# Designing a minibinder for a NIPSNAP family protein

The target is a NIPSNAP family protein from Actinomycetes, and the sequence used may be one domain of it. The binding site spans several strands, their neighboring loops and a helix near the C-terminus.

Target sequence: MTSEPVIEIRTYLLKPGERAAYHRILRDEGAPLLEQFGIEVVAHGPSLLDDDHYFLVRAYPSLAARDAAEARFYGSAAWRDGPRTAVLSRLISYHEIVLPATPQSISALRAVLAGPAG

Starting design, a 79-residue minibinder: SMSEEEREEVRRQLKKAAKQLVRLMYQARIDEEQAKELLKLLFADRGVSDEEVEEEFEEALEEFEAEIAKRKKRKKKKS

Co-folded model of the target and the binder:
């Protein structure tokens, strides 16, 4: 089987002054909605070193599962009619990478990213 | 065993992952050593050595620091 887990690491640059609202939207609506679509949210939060960046880490059971889940999520009425506008209107740019993972590397990422609770 | 094409793809991934881990380090307050160890873990048993991983991380860090320095100069000029 070549269906190994993958992780997706996203980093966002947000419009000035918008990050607190962005975080509330992600915490209260965006992350729960991602989970409803079978997308594990490993960690998310505001940057601890500036006022304008935000990170989001997701995990999937395989690359194929990621492609399918993203198509379902971003094509859904729940996304379009829910947080989409609030999320996208606050975003300037982002970077992402998708990498093979193991239960061990996912756990390590979760532990490290949970440590800076601030 | 890995083909040459597979090894080249892993090296391309490593360059991109190093840049993203450096961004994540900056944003999530992961110290430099933690970020390097995460990158090594992510590339374990994928045909690159820990030394190669560290080299790519250090290169990505230098590039990121230069970019941050440029952004600070632009902000000062505009404000």
């Amino acid at each position: 089987m070549t269906s190994e887990p993958v992780i997706e690491i996203r980093t966002y640059l947000l419009k000035p002054g918008e990050r607190a609202a962005y975080h509330r939207i992600l915490r209260d609506e965006g992350a729960p909605l991602l989970e409803q679509f079978g997308i594990e949210v490993v960690a998310h939060g505001p940057s601890l070193l500036d006022d304008d960046h935000y990170f989001l880490v997701r995990a999937y059971p395989s690359l194929a599962a990621r492609d399918a889940a993203e198509a379902r999520f971003y094509g859904s009425a729940a996304w379009r009619d829910g947080p989409r506008t609030a999320v996208l209107s606050r975003l300037i740019s982002y970077h992402e990478i998708v990498l093979p993972a193991t239960p061990q590397s996912i756990s390590a990422l979760r532990a490290v990213l949970a440590g800076p609770a601030g | 065993s890995m083909s040459e094409e597979e090894r080249e793809e892993v090296r391309r991934q490593l360059k991109k992952a190093a840049k993203q881990l450096v961004r994540l380090m900056y944003q999530a307050r992961i110290d430099e050593e933690q970020a390097k160890e995460l990158l090594k873990l992510l590339f374990a048993d994928r045909g690159v050595s820990d030394e190669e991983v560290e080299e790519e991380f250090e290169e990505a860090l230098e590039e990121f620091e230069a970019e941050i320095a440029k952004r600070k100069k632009r902000k000062k000029k505009k404000s």

All structures and binding outcomes here are computational estimates, and none has been tested by experiment. Each mutant is made from, and compared with, the best design so far, called the working design. Mutations always refer to the binder.

## Mutant 1

Together, p.Gln20Arg and p.Met25Ala are predicted to diminish binding. Binder Gln20, in helix 1, hydrogen-bonds to target Thr11 and the backbones of Ile9 and His95, whereas binder Met25 has no stable contact. Arginine may fail to replace the amide's bonds, although the mutant cannot be placed reliably.

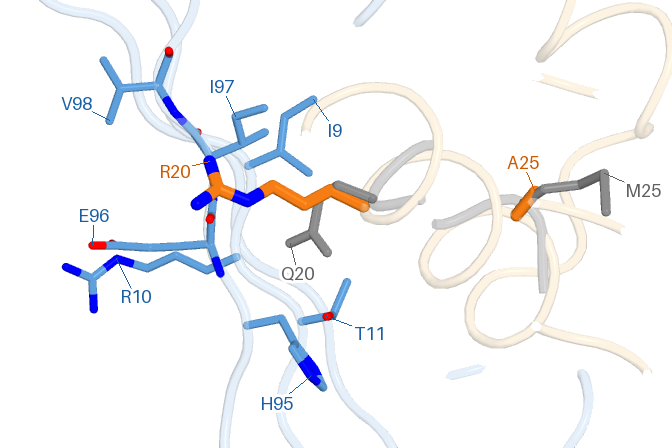
The site of p.Gln20Arg and p.Met25Ala, overlaid on the earlier pose near target Ile9, Thr11 and His95, with old side chains gray, new ones orange and target residues blue. Throughout, dashed lines are the polar contacts of just the one model drawn; the text goes by what most predictions agree on, which may be fewer bonds.

## Mutant 2

Combining p.Arg29Tyr, p.Leu42Trp and p.Phe43Ile brings a large predicted loss. The original residues, one in a loop and two in helix 2, rest against target Leu48, Ile7 and Leu99, respectively. Tryptophan may be too bulky, but no dependable pose emerges to show this.

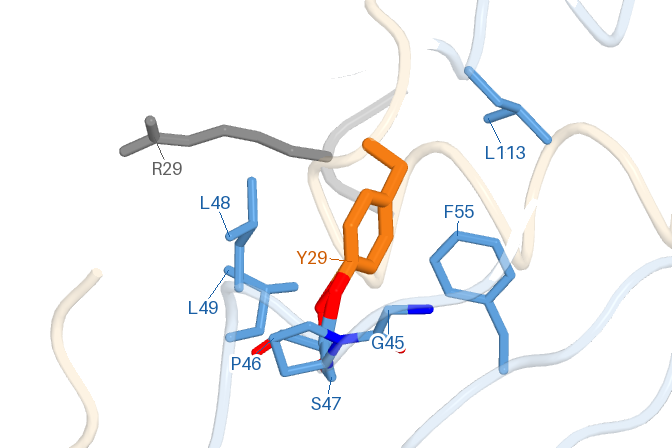
Mutation p.Arg29Tyr near target Leu48 and Leu49.

## Mutant 3

The mutations p.Leu24Phe, p.Gln27Phe and p.Arg46Ile are predicted to diminish binding greatly. In helix 1, Leu24 meets target Ile9, Phe55 and Leu113, and Gln27 meets target Thr11, Ser47 and His53. The binder's loop residue Arg46 touches target Pro100. Two added rings could crowd the strands, though the new placement is uncertain.

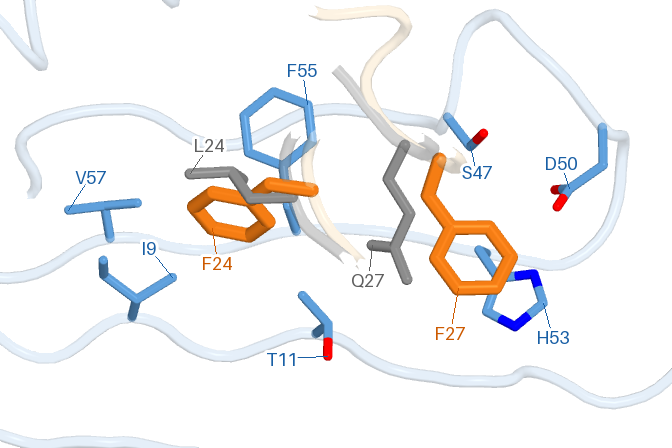
Mutations p.Leu24Phe and p.Gln27Phe, overlaid on the earlier pose near target Ile9, His53 and Phe55.

## Mutant 4

With p.Lys16Arg, p.Leu21Ala and p.Gln27Asp, all in helix 1, the predicted loss is large. Binder Lys16 and Leu21 only graze target Ile97 and Ile9. Shortening the better-connected Gln27 and giving it a charge is a plausible cause, but the mutant's geometry is unresolved.

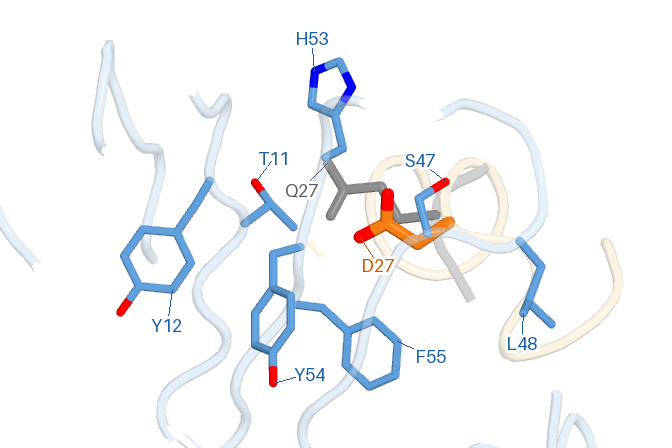
Mutation p.Gln27Asp, overlaid on the earlier pose near target Thr11, Ser47 and His53.

## Mutant 5

The pair p.Met25Leu and p.Gln27Lys is predicted to diminish binding, and yields no trustworthy pose. Since binder Met25 lacks a regular target partner, suspicion falls on position 27, where neutral glutamine may suit the target's polar side chains better than either charge.

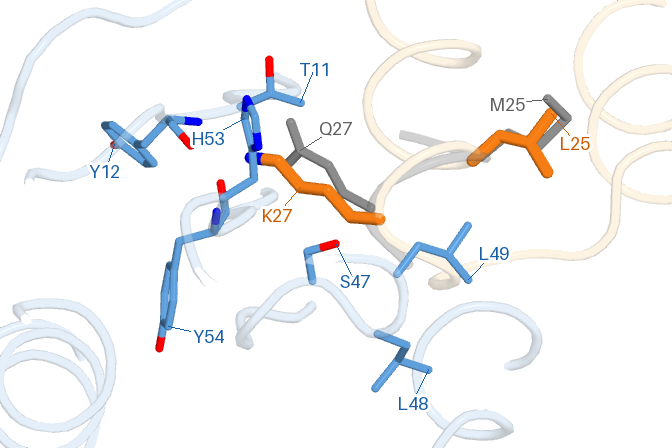
Mutations p.Gln27Lys and p.Met25Leu, overlaid on the earlier pose near target Thr11, Ser47 and His53.

## Mutant 6

A large predicted loss follows p.Gln13Ile and p.Arg46Val. Gln13, in helix 1, and Arg46 lie against target Leu99 and Pro100. Both replacements branch close to the backbone and may lack the reach, although the mutant's contacts cannot be read with confidence.

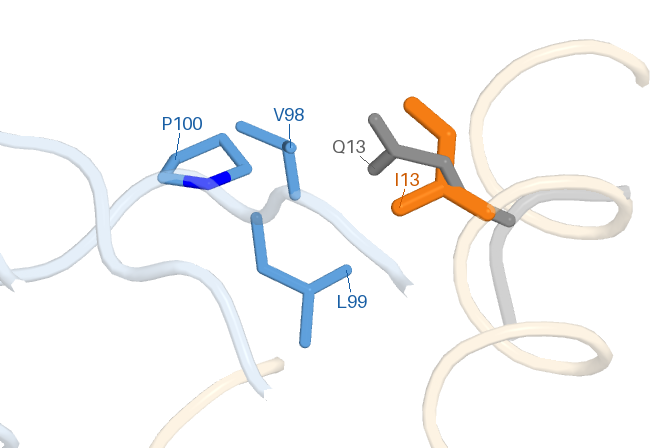
Mutation p.Gln13Ile, overlaid on the earlier pose near target Leu99 and Pro100.

## Mutant 7

Introducing p.Gln13Ala and p.Arg46Ala is predicted to diminish binding sharply, again leaving the pose uncertain. Alanine removes most of the side-chain surface that covers target Leu99 and Pro100, suggesting that at least one of these positions needs length.

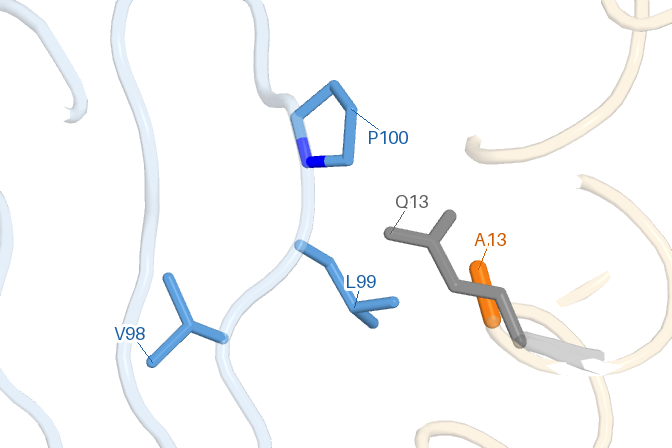
Mutation p.Gln13Ala, overlaid on the earlier pose near target Leu99 and Pro100.

## Mutant 8

The combination of p.Gln20Ile and p.Gln27Tyr gives a predicted loss. Isoleucine's side chain cannot make binder Gln20's hydrogen bonds, and tyrosine puts a large ring where glutamine meets target His53. Either could matter, and no reliable model separates them.

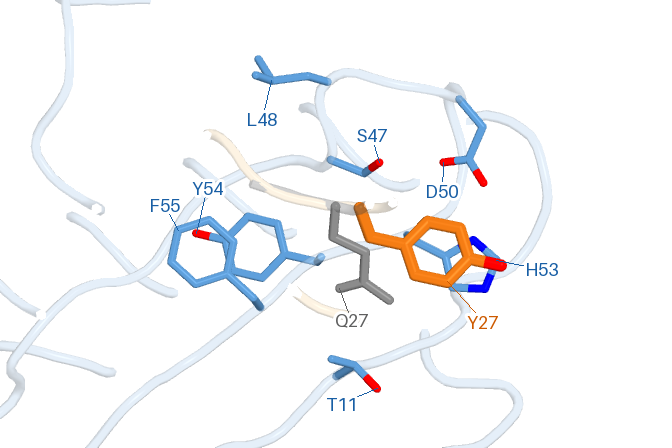
Mutation p.Gln27Tyr near target Ser47, His53 and Phe55.

## Mutant 9

The mutations p.Gln13Leu and p.Lys77Tyr are predicted to boost binding, and both enter the working design. Binder Leu13 keeps the contact with target Leu99 and adds Ile97, a sensible match of nonpolar side chains. Binder Arg46 also gains a salt bridge to target Glu4. Position 77, in helix 3, makes no lasting contact before or after, so leucine is the likelier contributor.

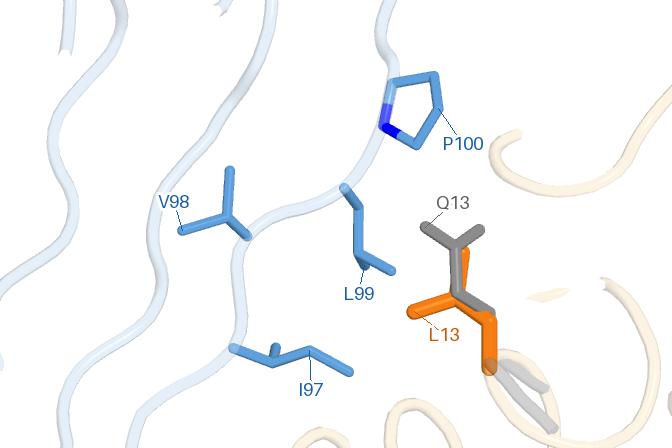
Mutation p.Gln13Leu near target Ile97 and Leu99.

## Mutant 10

Adding p.Glu9Lys and p.Arg71Phe produces a predicted gain, and both are carried forward. Position 9, in helix 1, has no stable target contact either way. In helix 3, Arg71 brushes target His53, while Phe71 has no consistent partner. The contacts do not explain this gain.

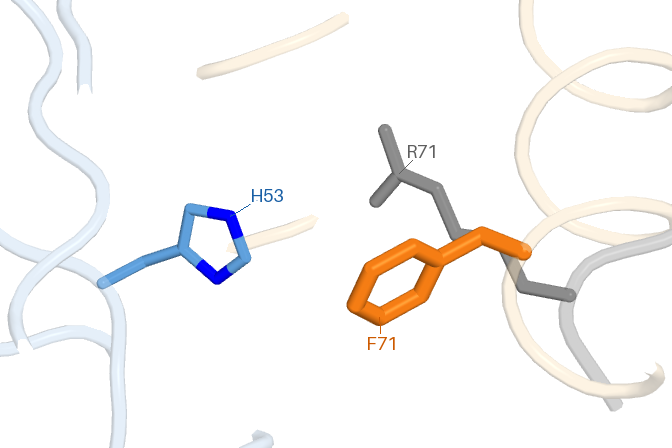
Mutation p.Arg71Phe near target His53.

## Mutant 11

Together, p.Leu13Ile and p.Leu41His are predicted to diminish binding greatly. Binder Leu13 covers target Ile97 and Leu99, and Leu41, in helix 2, lies against target Gln104 and Ser105. Altered branching or a polar ring could spoil these fits, but the mutant finds no convincing pose.

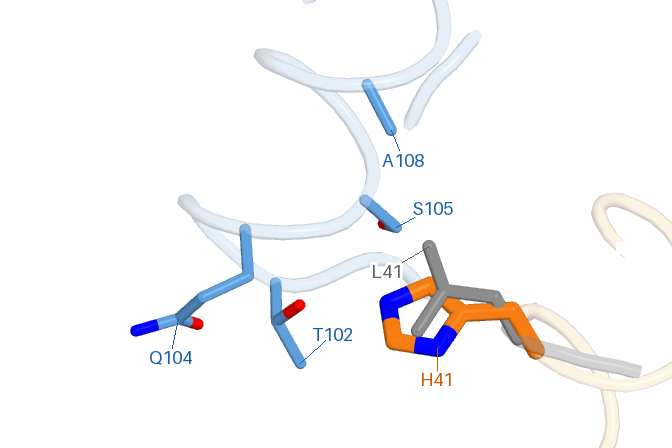
Mutation p.Leu41His near target Gln104 and Ser105.

## Mutant 12

For p.Gln34Trp and p.Arg46Leu, the predicted loss is large, and the binder sits differently. Position 34, in helix 2, trades target Val112 for Phe55 and Leu113. Binder Leu46 holds neither target Glu4 nor Pro100. The new aromatic contacts apparently cannot compensate for the shifted pose and missing salt bridge.

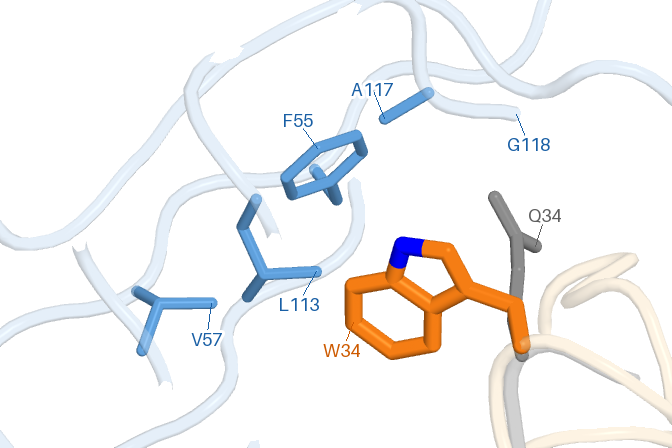
Mutation p.Gln34Trp near target Phe55 and Leu113, with the old binder overlaid on the new pose.

## Mutant 13

The pair p.Leu42Thr and p.Arg46Asn is predicted to diminish binding severely. Threonine offers less nonpolar surface than the leucine that meets target Ile7 and Ser105, and neutral asparagine cannot form a salt bridge with target Glu4. Both explanations are tentative because the pose is unsettled.

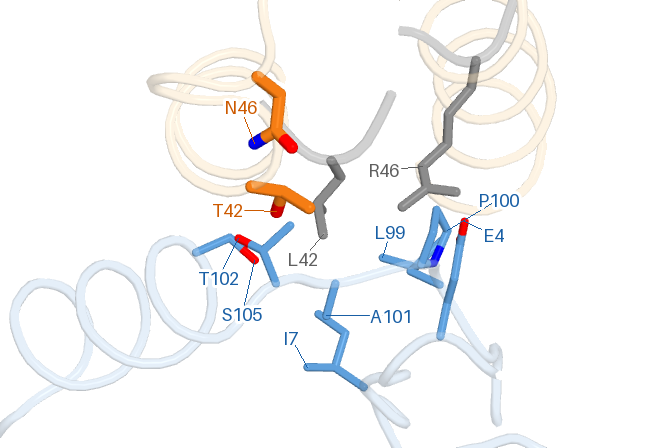
Mutations p.Leu42Thr and p.Arg46Asn near target Glu4, Ile7 and Pro100.

## Mutant 14

A predicted loss accompanies p.Tyr26Asp, p.Gln27Leu and p.Leu41Tyr. Position 26, in helix 1, still only skims target Ser47 and Leu49. Binder Leu27 keeps its backbone hydrogen bond with target Leu48 and adds Phe55, but loses glutamine's bond to the Tyr54 backbone. Binder Tyr41 adds target Ala108. The extra packing may be worth less than the lost hydrogen bond.

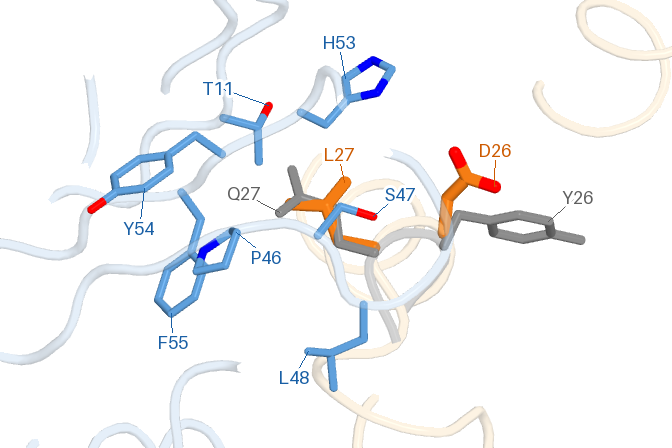
Mutations p.Gln27Leu and p.Tyr26Asp near target Leu48, Tyr54 and Phe55.

## Mutant 15

The mutations p.Lys16Glu and p.Tyr26Arg are predicted to diminish binding greatly. Binder Glu16 hardly reaches target Ile97, which the longer lysine lies against in the working design, while binder Arg26 settles on target Leu49. These small contact changes do not account for so large a loss.

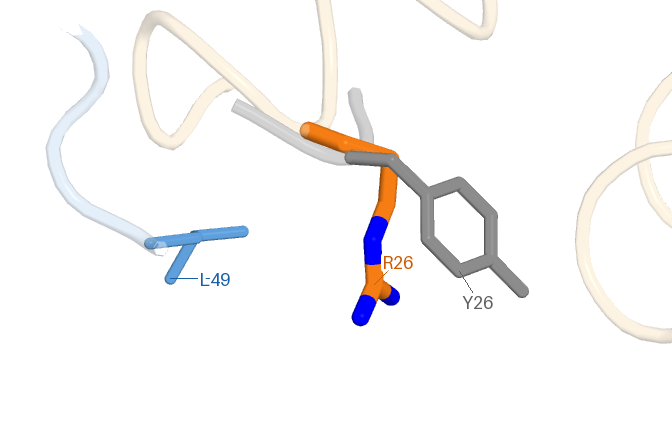
Mutation p.Tyr26Arg near target Leu49.

## Mutant 16

Combining p.Gln20Arg, p.Gln27Ile and p.Leu41Met gives a large predicted loss. Binder Arg20 still touches target His95 and Ile97 but makes none of glutamine's hydrogen bonds, and Ile27 gives up the bond to target Tyr54. Binder Met41 exchanges target Gln104 for Ala108. Binder Arg23 and Phe43 also lose their packing against target His95 and Leu99. The missing hydrogen bonds are a likely cause.

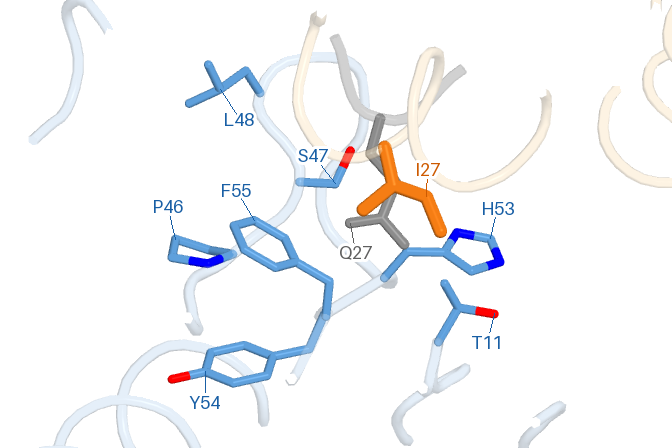
Mutation p.Gln27Ile near target His53, Tyr54 and Phe55.

## Mutant 17

Together, p.Asp45Gln, p.Ile68Tyr and p.Lys75Arg are predicted to boost binding, and all three are kept. Loop position 45 stays without a regular contact. In helix 3, Tyr68 reaches target Leu49 and Asp50 and hydrogen-bonds to the latter, where isoleucine had no steady partner. Binder Arg75 preserves lysine's salt bridge to target Asp52, leans on Pro16 and hydrogen-bonds to the Leu14 backbone.

Binder Leu24, Phe64 and Phe71 also gain contacts with target Val57, Leu49 and Leu13, respectively, while binder Phe43 leaves target Leu99. The broader grip of helix 3 probably explains the gain, though no mutation is tested alone.

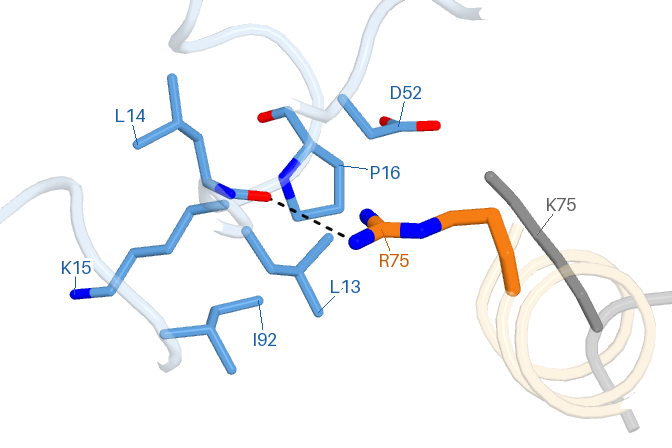
Mutation p.Lys75Arg near target Leu14, Pro16 and Asp52.

## The final design and what the target favors

Mutant 17 is the best design overall, with a confidently modelled interface and a large predicted gain over the start. It carries p.Glu9Lys, p.Gln13Leu, p.Asp45Gln, p.Ile68Tyr, p.Arg71Phe, p.Lys75Arg and p.Lys77Tyr.

Final sequence: SMSEEEREKVRRLLKKAAKQLVRLMYQARIDEEQAKELLKLLFAQRGVSDEEVEEEFEEALEEFEAEYAKFKKRRKYKS

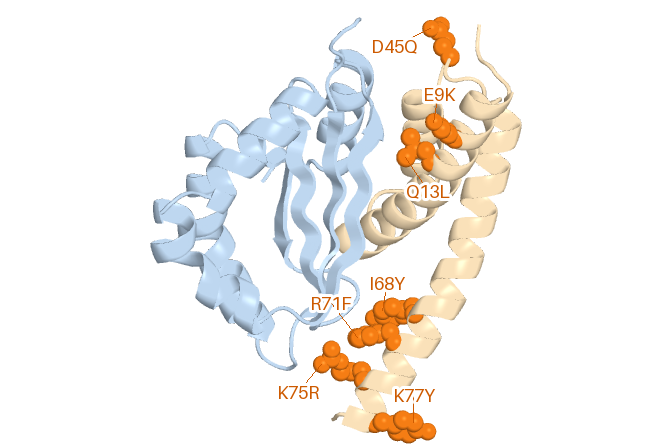
The final complex, with the target pale blue, the binder pale orange and side chains that differ from the start as orange spheres.

The predictions favor a mixture of nonpolar packing and precise polar contacts. In helix 1, leucines at 13 and 24 cover the target's Ile97/Leu99 and Ile9/Phe55 patches, while glutamines at 20 and 27 meet its strands, with Gln20 supplying hydrogen bonds. In helix 2, leucines at 38, 41 and 42 line the target's C-terminal helix. Binder arginines at 46 and 75 pair with target Glu4 and Asp52. Aromatic residues at binder positions 64, 68 and 71 extend the interface across target Leu49, Asp50 and Leu13.

The predictions argue against replacing binder Gln20, Gln27, Leu41, Leu42 or Arg46, since every mutant that does so shows a predicted loss. Those mutations always come with others, so their individual costs remain uncertain. Above all, the models discourage trading hydrogen bonds or salt bridges for extra nonpolar bulk.